Substitutions in a minibinder against a Bacillota DNA alkylation repair enzyme family protein

The target sequence, possibly one domain of the full protein: MAEALKAMYNKEFLCRFGEKVHAVYSTFDTESFVSATIDEAWAGLELKARMHRITETLRTHLPIRYEEALDVLFAIDETCIGFPYLFFPDFVAMYGQEEEHWELSMKALERFTQRSSAEFAIRLFLLRDPGRVIEQMMLWSKHQSEHVRRLASEGCRPVCLGE

The starting minibinder, 79 residues long: QLSVEEIVREALKKIGLDVDEFLSPNSSRRVLEIRVLGYRIFFIRISSKEYLLDIWVVVDEDDEIKVEDHILIPKSLLR

Predicted structure:
């Protein structure tokens, strides 16, 4: 019984997620979010493209200030666990790259990776500011959470430090 | 069921990268495996001599391998 993995992103999932957001941010229009996500192109989107589309539509339905949008995500992330919620760290990578957002974005990745892996998301920051990310990853390598230590591992461990 | 090593080798071939370079004794790797709805999902992280490489792989119940994404970063950009 093989089911296309991308099919887990469906109307029912999006409605349930949207209601979690609405419960903490009453301005959030779940129907609008679902309609914007599942448009005419949706059927042709592969797994990652569906996840990224959710990131994009979520951004446009959350508060315009990045800090306030993250406050909404922080209020619900404890119930958003596992692979389907990779759009949480993706959100940070897409919208949190500005210098003024650095500290908050690192805090968000540290927090979100404990529920959904941020390993891909941190690479996008590495492309933009490698020195600063390497310093952050050195701090994370000593973190008491194994998920956070995993975020820091292998890409910038002794080989990178020994350069 | 395919082994992690077989999956990593096939993923490298599918993205057109030299398996011997990325799996040489001078490289290191880490693999995170997640199971969802009968699929095996792999996040593969490789540090070779010249590159950092992340690969997102999905393997279905029939052992068909699909690379969903990868990020290849020349280490020269990290200096």
């Amino acid at each position: 019984m093989a089911e296309a993995l991308k099919a887990m992103y469906n109307k029912e999932f999006l409605c349930r997620f949207g209601e979690k957001v609405h419960a903490v941010y009453s301005t959030f229009d779940t129907e609008s979010f679902v309609s914007a996500t599942i448009d005419e192109a949706w059927a042709g989107l592969e797994l990652k493209a569906r996840m990224h589309r959710i990131t994009e539509t979520l951004r446009t339905h959350l508060p315009i200030r990045y800090e306030e949008a993250l406050d909404v995500l922080f209020a619900i992330d404890e119930t958003c666990i596992g692979f389907p919620y990779l759009f949480f760290p993706d959100f940070v990578a897409m919208y949190g790259q500005e210098e003024e957002h650095w500290e908050l974005s690192m805090k968000a990745l540290e927090r979100f990776t404990q529920r959904s892996s941020a390993e891909f998301a941190i690479r996008l920051f590495l492309l933009r500011d490698p020195g600063r990310v390497i310093e952050q990853m050195m701090l994370w390598s000593k973190h008491q959470s194994e998920h956070v230590r995993r975020l820091a591992s292998e890409g910038c461990r002794p080989v990178c430090l020994g350069e | 069921q395919l082994s992690v090593e077989e999956i990593v080798r096939e993923a490298l071939k599918k993205i057109g990268l030299d398996v011997d370079e990325f799996l040489s004794p001078n490289s290191s790797r880490r693999v995170l495996e997640i199971r969802v709805l009968g699929y095996r999902i792999f996040f593969i992280r490789i540090s070779s001599k010249e590159y950092l490489l992340d690969i997102w792989v999905v393997v279905d119940e029939d052992d068909e391998i699909k690379v969903e994404d990868h990020i290849l970063i020349p280490k020269s950009l990290l200096r």

The binder lays four strands across helices and loops of the target. There the target offers hydrophobic side chains, including Leu5, Leu47, Phe83 and Phe120, alongside charged ones such as Lys48, Glu119, Arg123 and Glu154. All structures are computed, and every effect on binding comes from a calculated interface score rather than an experiment.

Design 1. Binder Tyr39, on strand 2, rests against target Ala4 and Leu5 and hydrogen-bonds to the Ala4 backbone. What does Tyr39Leu do?

Prediction: It scores far below the starting design. No reliable pose emerges, so it is only an inference that leucine cannot replace the ring's broad surface.

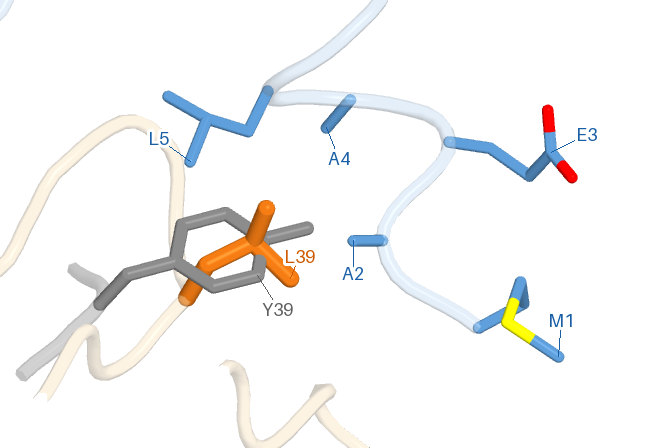
Tyr39Leu near target Ala4 and Leu5, with the old side chain gray, the new one orange and target residues blue. Each close-up shows one of several predicted models, with close polar atoms joined by dashes; some don't hold up in repeat predictions, and the text doesn't count them.

Design 2. Binder Leu32, Leu52 and Val58 touch target Arg150, Arg123 and Leu5, respectively. How do Leu32Arg, Leu52Tyr and Val58Thr fare together?

Prediction: They score about level with the start, which remains the running best. Arg32 bonds to target Ser117 and Glu119 but sits near positive Arg150. Tyr52 adds contact with target Glu154, while Thr58 only grazes Leu5. Gains and costs may cancel.

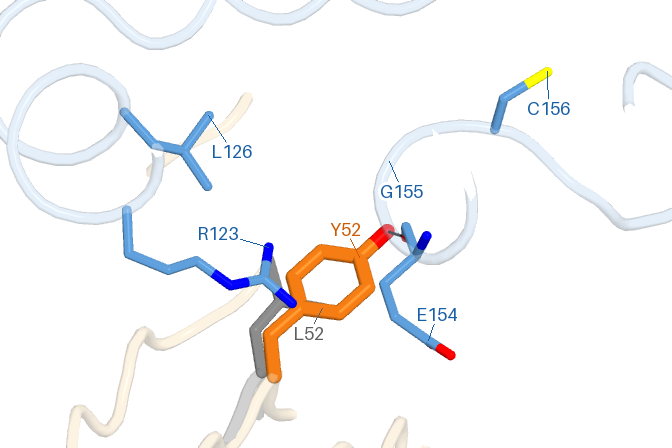
Leu52Tyr near target Arg123 and Glu154.

Design 3. Binder Ile41, on strand 2, lies against target Leu5 and Phe83. What follows from Ile41Lys?

Prediction: It is far inferior by the score. The pose is uncertain, but these hydrophobic neighbours probably accommodate a charge poorly.

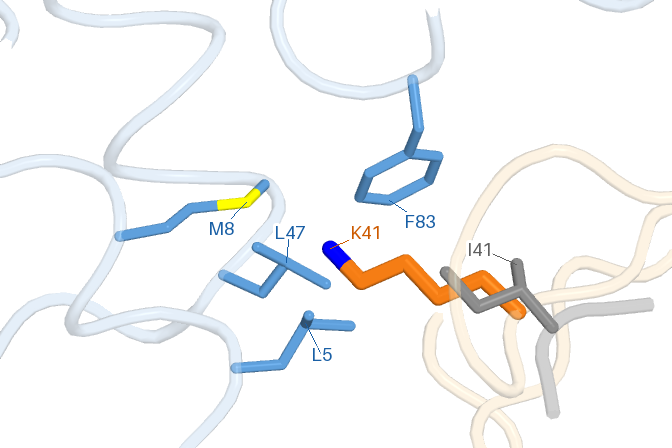
Ile41Lys laid onto the earlier pose, near target Leu5 and Phe83.

Design 4. Binder Ile34, on strand 1, has no consistent target contact. What does Ile34Glu do?

Prediction: It scores above the start and becomes the running best. Glu34 meets target Phe83 and hydrogen-bonds to its backbone. A carboxylate can accept a bond from a backbone NH, which may anchor the strand to this loop.

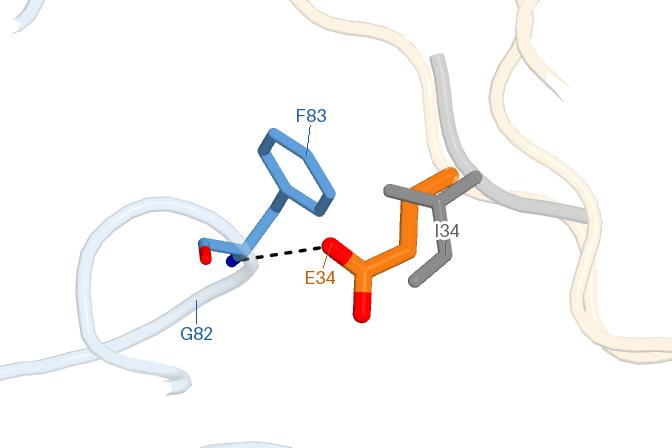
Ile34Glu beside target Gly82 and Phe83.

Design 5. Binder Phe43 touches target Phe83, Leu86 and Phe120, and binder Arg45 hydrogen-bonds to the target backbone at Glu119, Leu151 and Ser153. Binder Ile65 has no regular partner. What about Phe43Tyr, Arg45Met and Ile65Leu?

Prediction: The set scores below the running best. Tyr43 contacts target Leu86 and Ser117, Met45 touches Glu119 without hydrogen bonding, and Leu65 remains unengaged. Lost bonds or lost aromatic packing could be responsible.

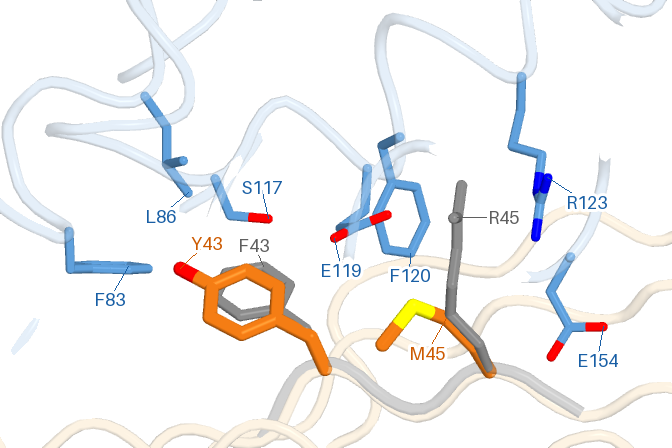
Arg45Met and Phe43Tyr near target Phe83, Glu119 and Phe120.

Design 6. Binder Ile41 contacts target Leu5 and Phe83, while Lys75, in a binder loop, brushes target Pro158 and Val159. How do Ile41Pro and Lys75Met fare?

Prediction: The pair is far inferior by the score. Pro41 keeps only Phe83, Met75 has no stable contact, and binder Arg45 loses some backbone bonds. Proline may distort strand 2, though either substitution could contribute.

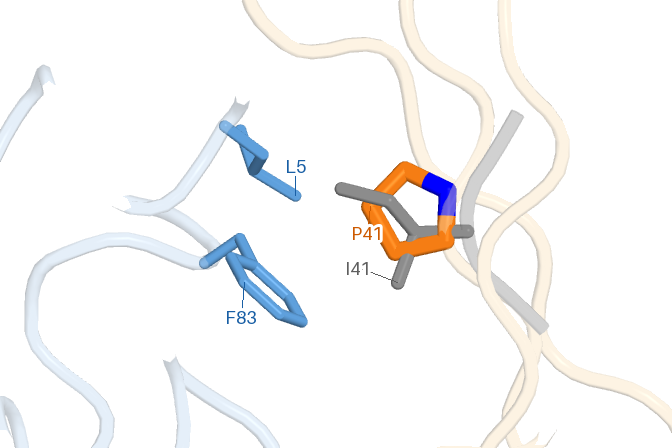
Ile41Pro beside target Leu5 and Phe83.

Design 7. Given binder Lys75's light contact with target Pro158 and Val159, what does Lys75Asp do alone?

Prediction: It scores far below the running best. Asp75 finds no lasting partner. Binder Arg45 loses its bond to target Ser153, and target Arg123 trades contact with binder Leu52 for a salt bridge to binder Asp69. Reversing the charge may shift the interface, but local contacts do not explain so large a drop.

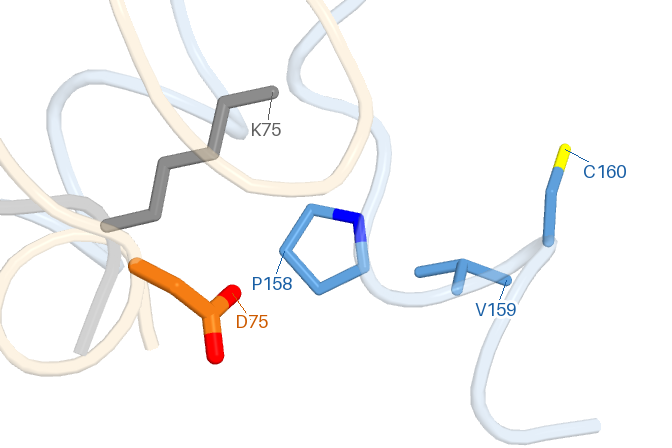
Lys75Asp near target Pro158 and Val159.

Design 8. Binder Ile41 still sits against target Leu5 and Phe83. What does Ile41Lys do with binder Glu34 present?

Prediction: It is predicted to be very harmful. The binder adopts a different pose in which Lys41 has no consistent contact, again suggesting that this patch disfavors charge.

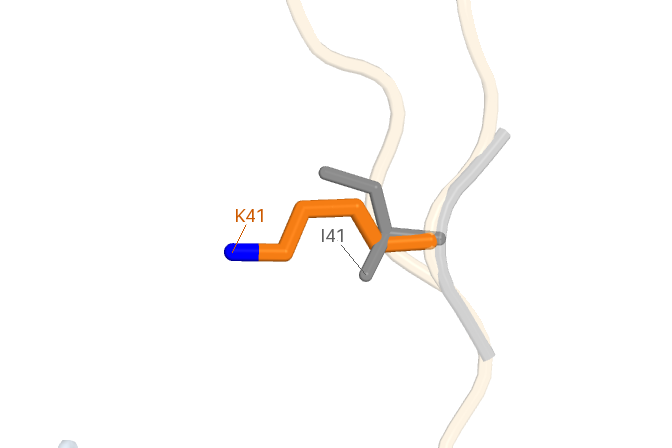
Ile41Lys with the old binder laid onto the new pose, and no target residue near enough to draw.

Design 9. Binder Leu52, on strand 3, leans on target Arg123. What comes of Leu52Gln?

Prediction: It is inferior by the score, although Gln52 hydrogen-bonds to target Arg123 and the backbone of Glu154 and Gly155. The contacts do not explain this; perhaps the bonds fail to repay stripping water from the amide.

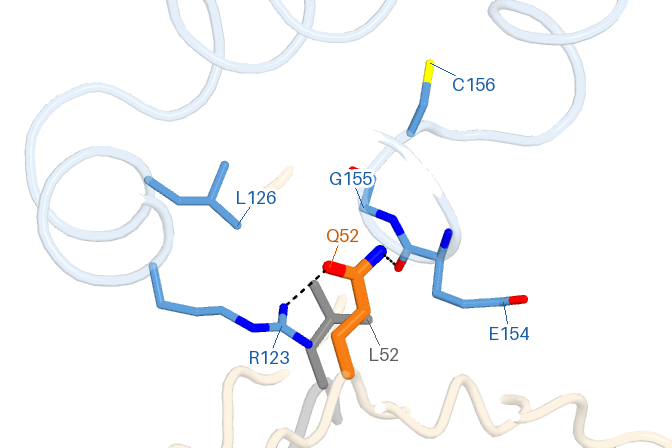
Leu52Gln near target Arg123, Glu154 and Gly155.

Design 10. Binder Glu34 touches target Phe83 and bonds to its backbone. What does Glu34Leu do?

Prediction: It scores far below the running best. Leu34 still touches Phe83, which suggests that glutamate's value lies in its hydrogen bond more than its packing.

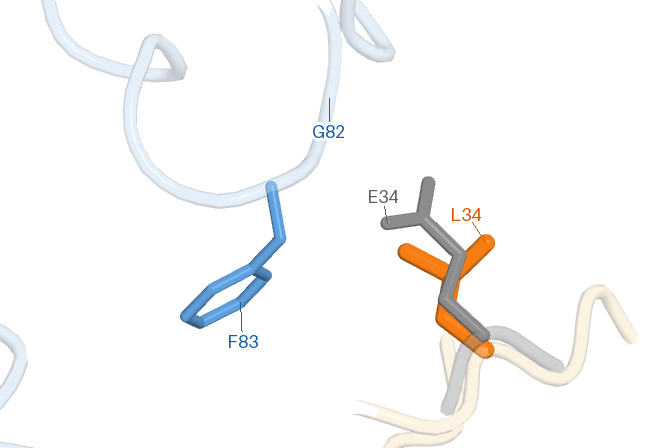
Glu34Leu beside target Gly82 and Phe83.

Design 11. Binder Arg30 contacts target Arg150 and hydrogen-bonds to Ser153, while binder Phe43 meets target Phe83, Leu86 and Phe120. What about Arg30His with Phe43Ile?

Prediction: The pair is superior by the score and joins Glu34 in the running best. His30 only skims the target, Ile43 contacts target Glu119 and Phe120, and binder Val36 gains target Pro84. Less positive charge near Arg150 may help, as may a compact, strand-favoring isoleucine, but their effects cannot be separated.

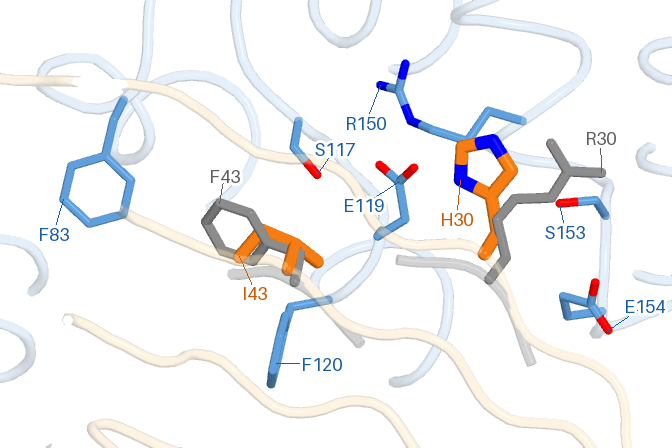
Phe43Ile and Arg30His near target Phe120, Arg150 and Ser153.

Design 12. Binder Glu34 engages target Gly82 and Phe83, and binder Val36 touches target Leu5 and Pro84. How do Glu34Val and Val36Lys fare?

Prediction: Together they are predicted to be very harmful. Val34 loses hold of the loop, and Lys36 retains only Leu5. The missing backbone bond probably matters, and a charge beside Leu5 may add to the cost.

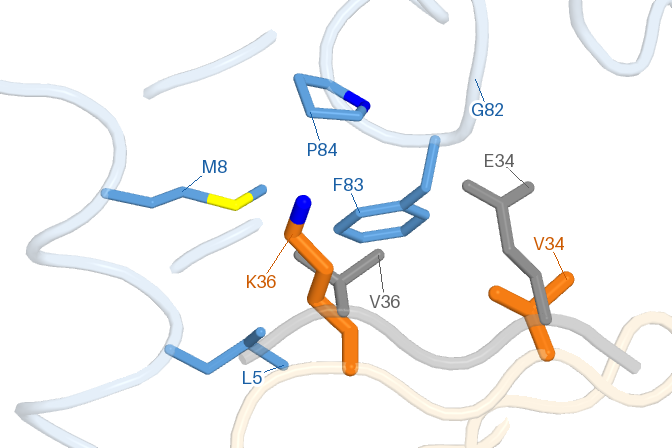
Val36Lys and Glu34Val near target Leu5, Phe83 and Pro84.

Design 13. Binder Ser28 hydrogen-bonds to target Glu154. Binder Leu52 and Ile73 both touch target Arg123, with Ile73 also reaching Leu127. What follows from Ser28Asp, Leu52His and Ile73Phe?

Prediction: The set scores far below the running best. Asp28 loses the bond, His52 adds contact with Glu154, and Phe73 exchanges Arg123 for target Leu126. Repulsion between Asp28 and Glu154 is plausible, though not isolated.

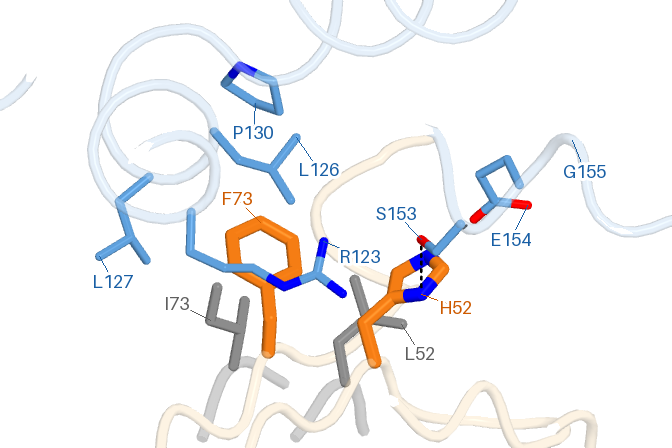
Leu52His and Ile73Phe near target Arg123, Leu126, Leu127 and Glu154.

Design 14. Binder Tyr39 touches target Ala4 and Leu5 and now bonds to the Met1 backbone. Binder Ile55 grazes target Phe120, and binder Trp56 sits among target Leu47, Lys48, Met51, Phe83, Leu86 and Phe120. What do Tyr39Phe, Ile55Leu and Trp56Phe do?

Prediction: They score above the running best, and all are carried forward. Phe39 lies against Met1, Ala4 and Leu5, so the hydroxyl appears dispensable. Leu55 stays marginal. Phe56 gives up Met51 and Phe83, while binder Ile43 gains Leu86. The smaller ring may let neighbouring strands settle, but no single substitution can be credited.

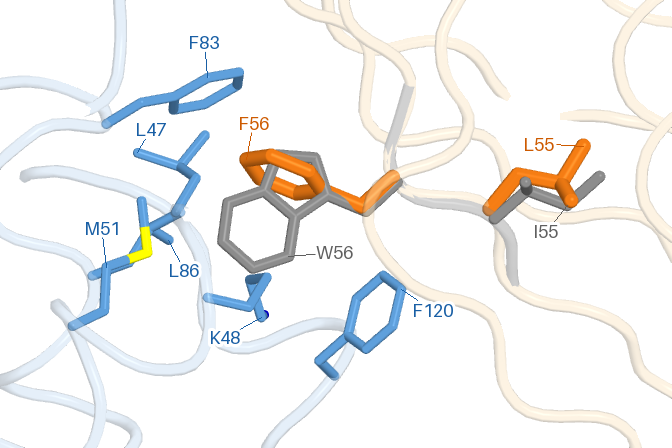
Trp56Phe and Ile55Leu near target Leu47, Leu86 and Phe120.

Design 15. Leu37, in a binder loop, touches target Met8, and binder Ile41 meets target Leu5 and Phe83. What about Leu37Met with Ile41Met?

Prediction: The pair is predicted to be harmless but brings no clear gain, so the running best stands. Met37 adds Leu5, and Met41 keeps isoleucine's partners, suggesting that a flexible hydrophobic chain also fits.

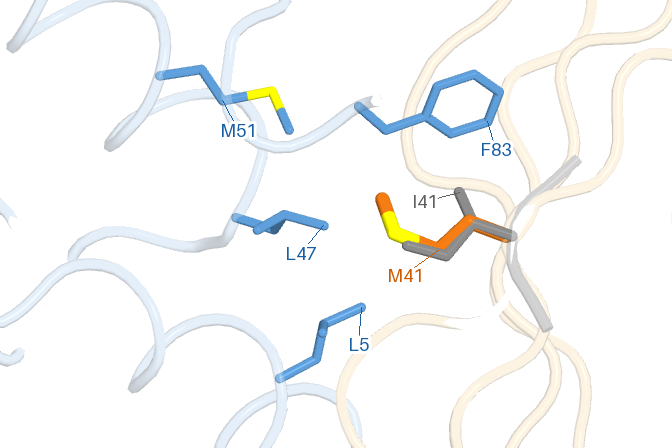
Ile41Met near target Leu5 and Phe83.

The overall best is design 14, which scores far above the start and carries Arg30His, Ile34Glu, Tyr39Phe, Phe43Ile, Ile55Leu and Trp56Phe.

Its sequence: QLSVEEIVREALKKIGLDVDEFLSPNSSRHVLEERVLGFRIFIIRISSKEYLLDLFVVVDEDDEIKVEDHILIPKSLLR

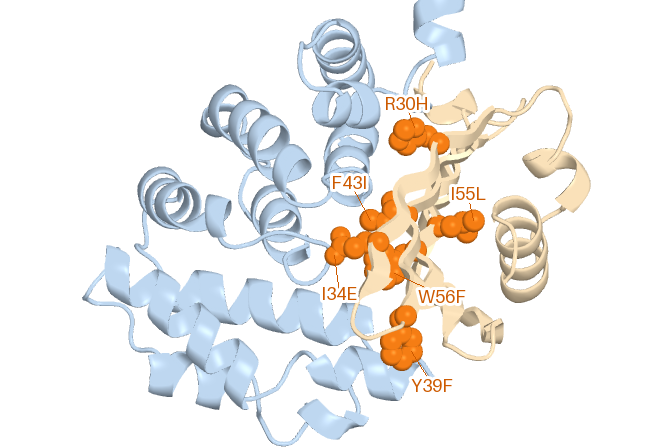
The final complex, with the target pale blue, the binder pale orange and side chains that differ from the start as orange spheres.

The predictions favor a hydrophobic binder face over target Leu5, Leu47, Phe83 and Phe120, with an aromatic ring at binder position 39 and isoleucine or methionine at 41. Binder Ile43 and Phe56 complete this face, though both arrive in combinations.

Around it, they favor specific polar anchors. The best supported is binder Glu34, bonded to the target Phe83 backbone. The best design also keeps binder Arg45's backbone bonds, Ser28's bond to target Glu154, and the untested salt bridges from binder Asp54 and Asp69 to target Arg123 and Lys48, respectively.

On the binder, the predictions argue against lysine at 41, leucine at 39, aliphatic side chains at 34, glutamine at 52 and aspartate at 75. Proline at 41, lysine at 36, methionine at 45 and aspartate at 28 are also suspect, but appear only alongside other substitutions.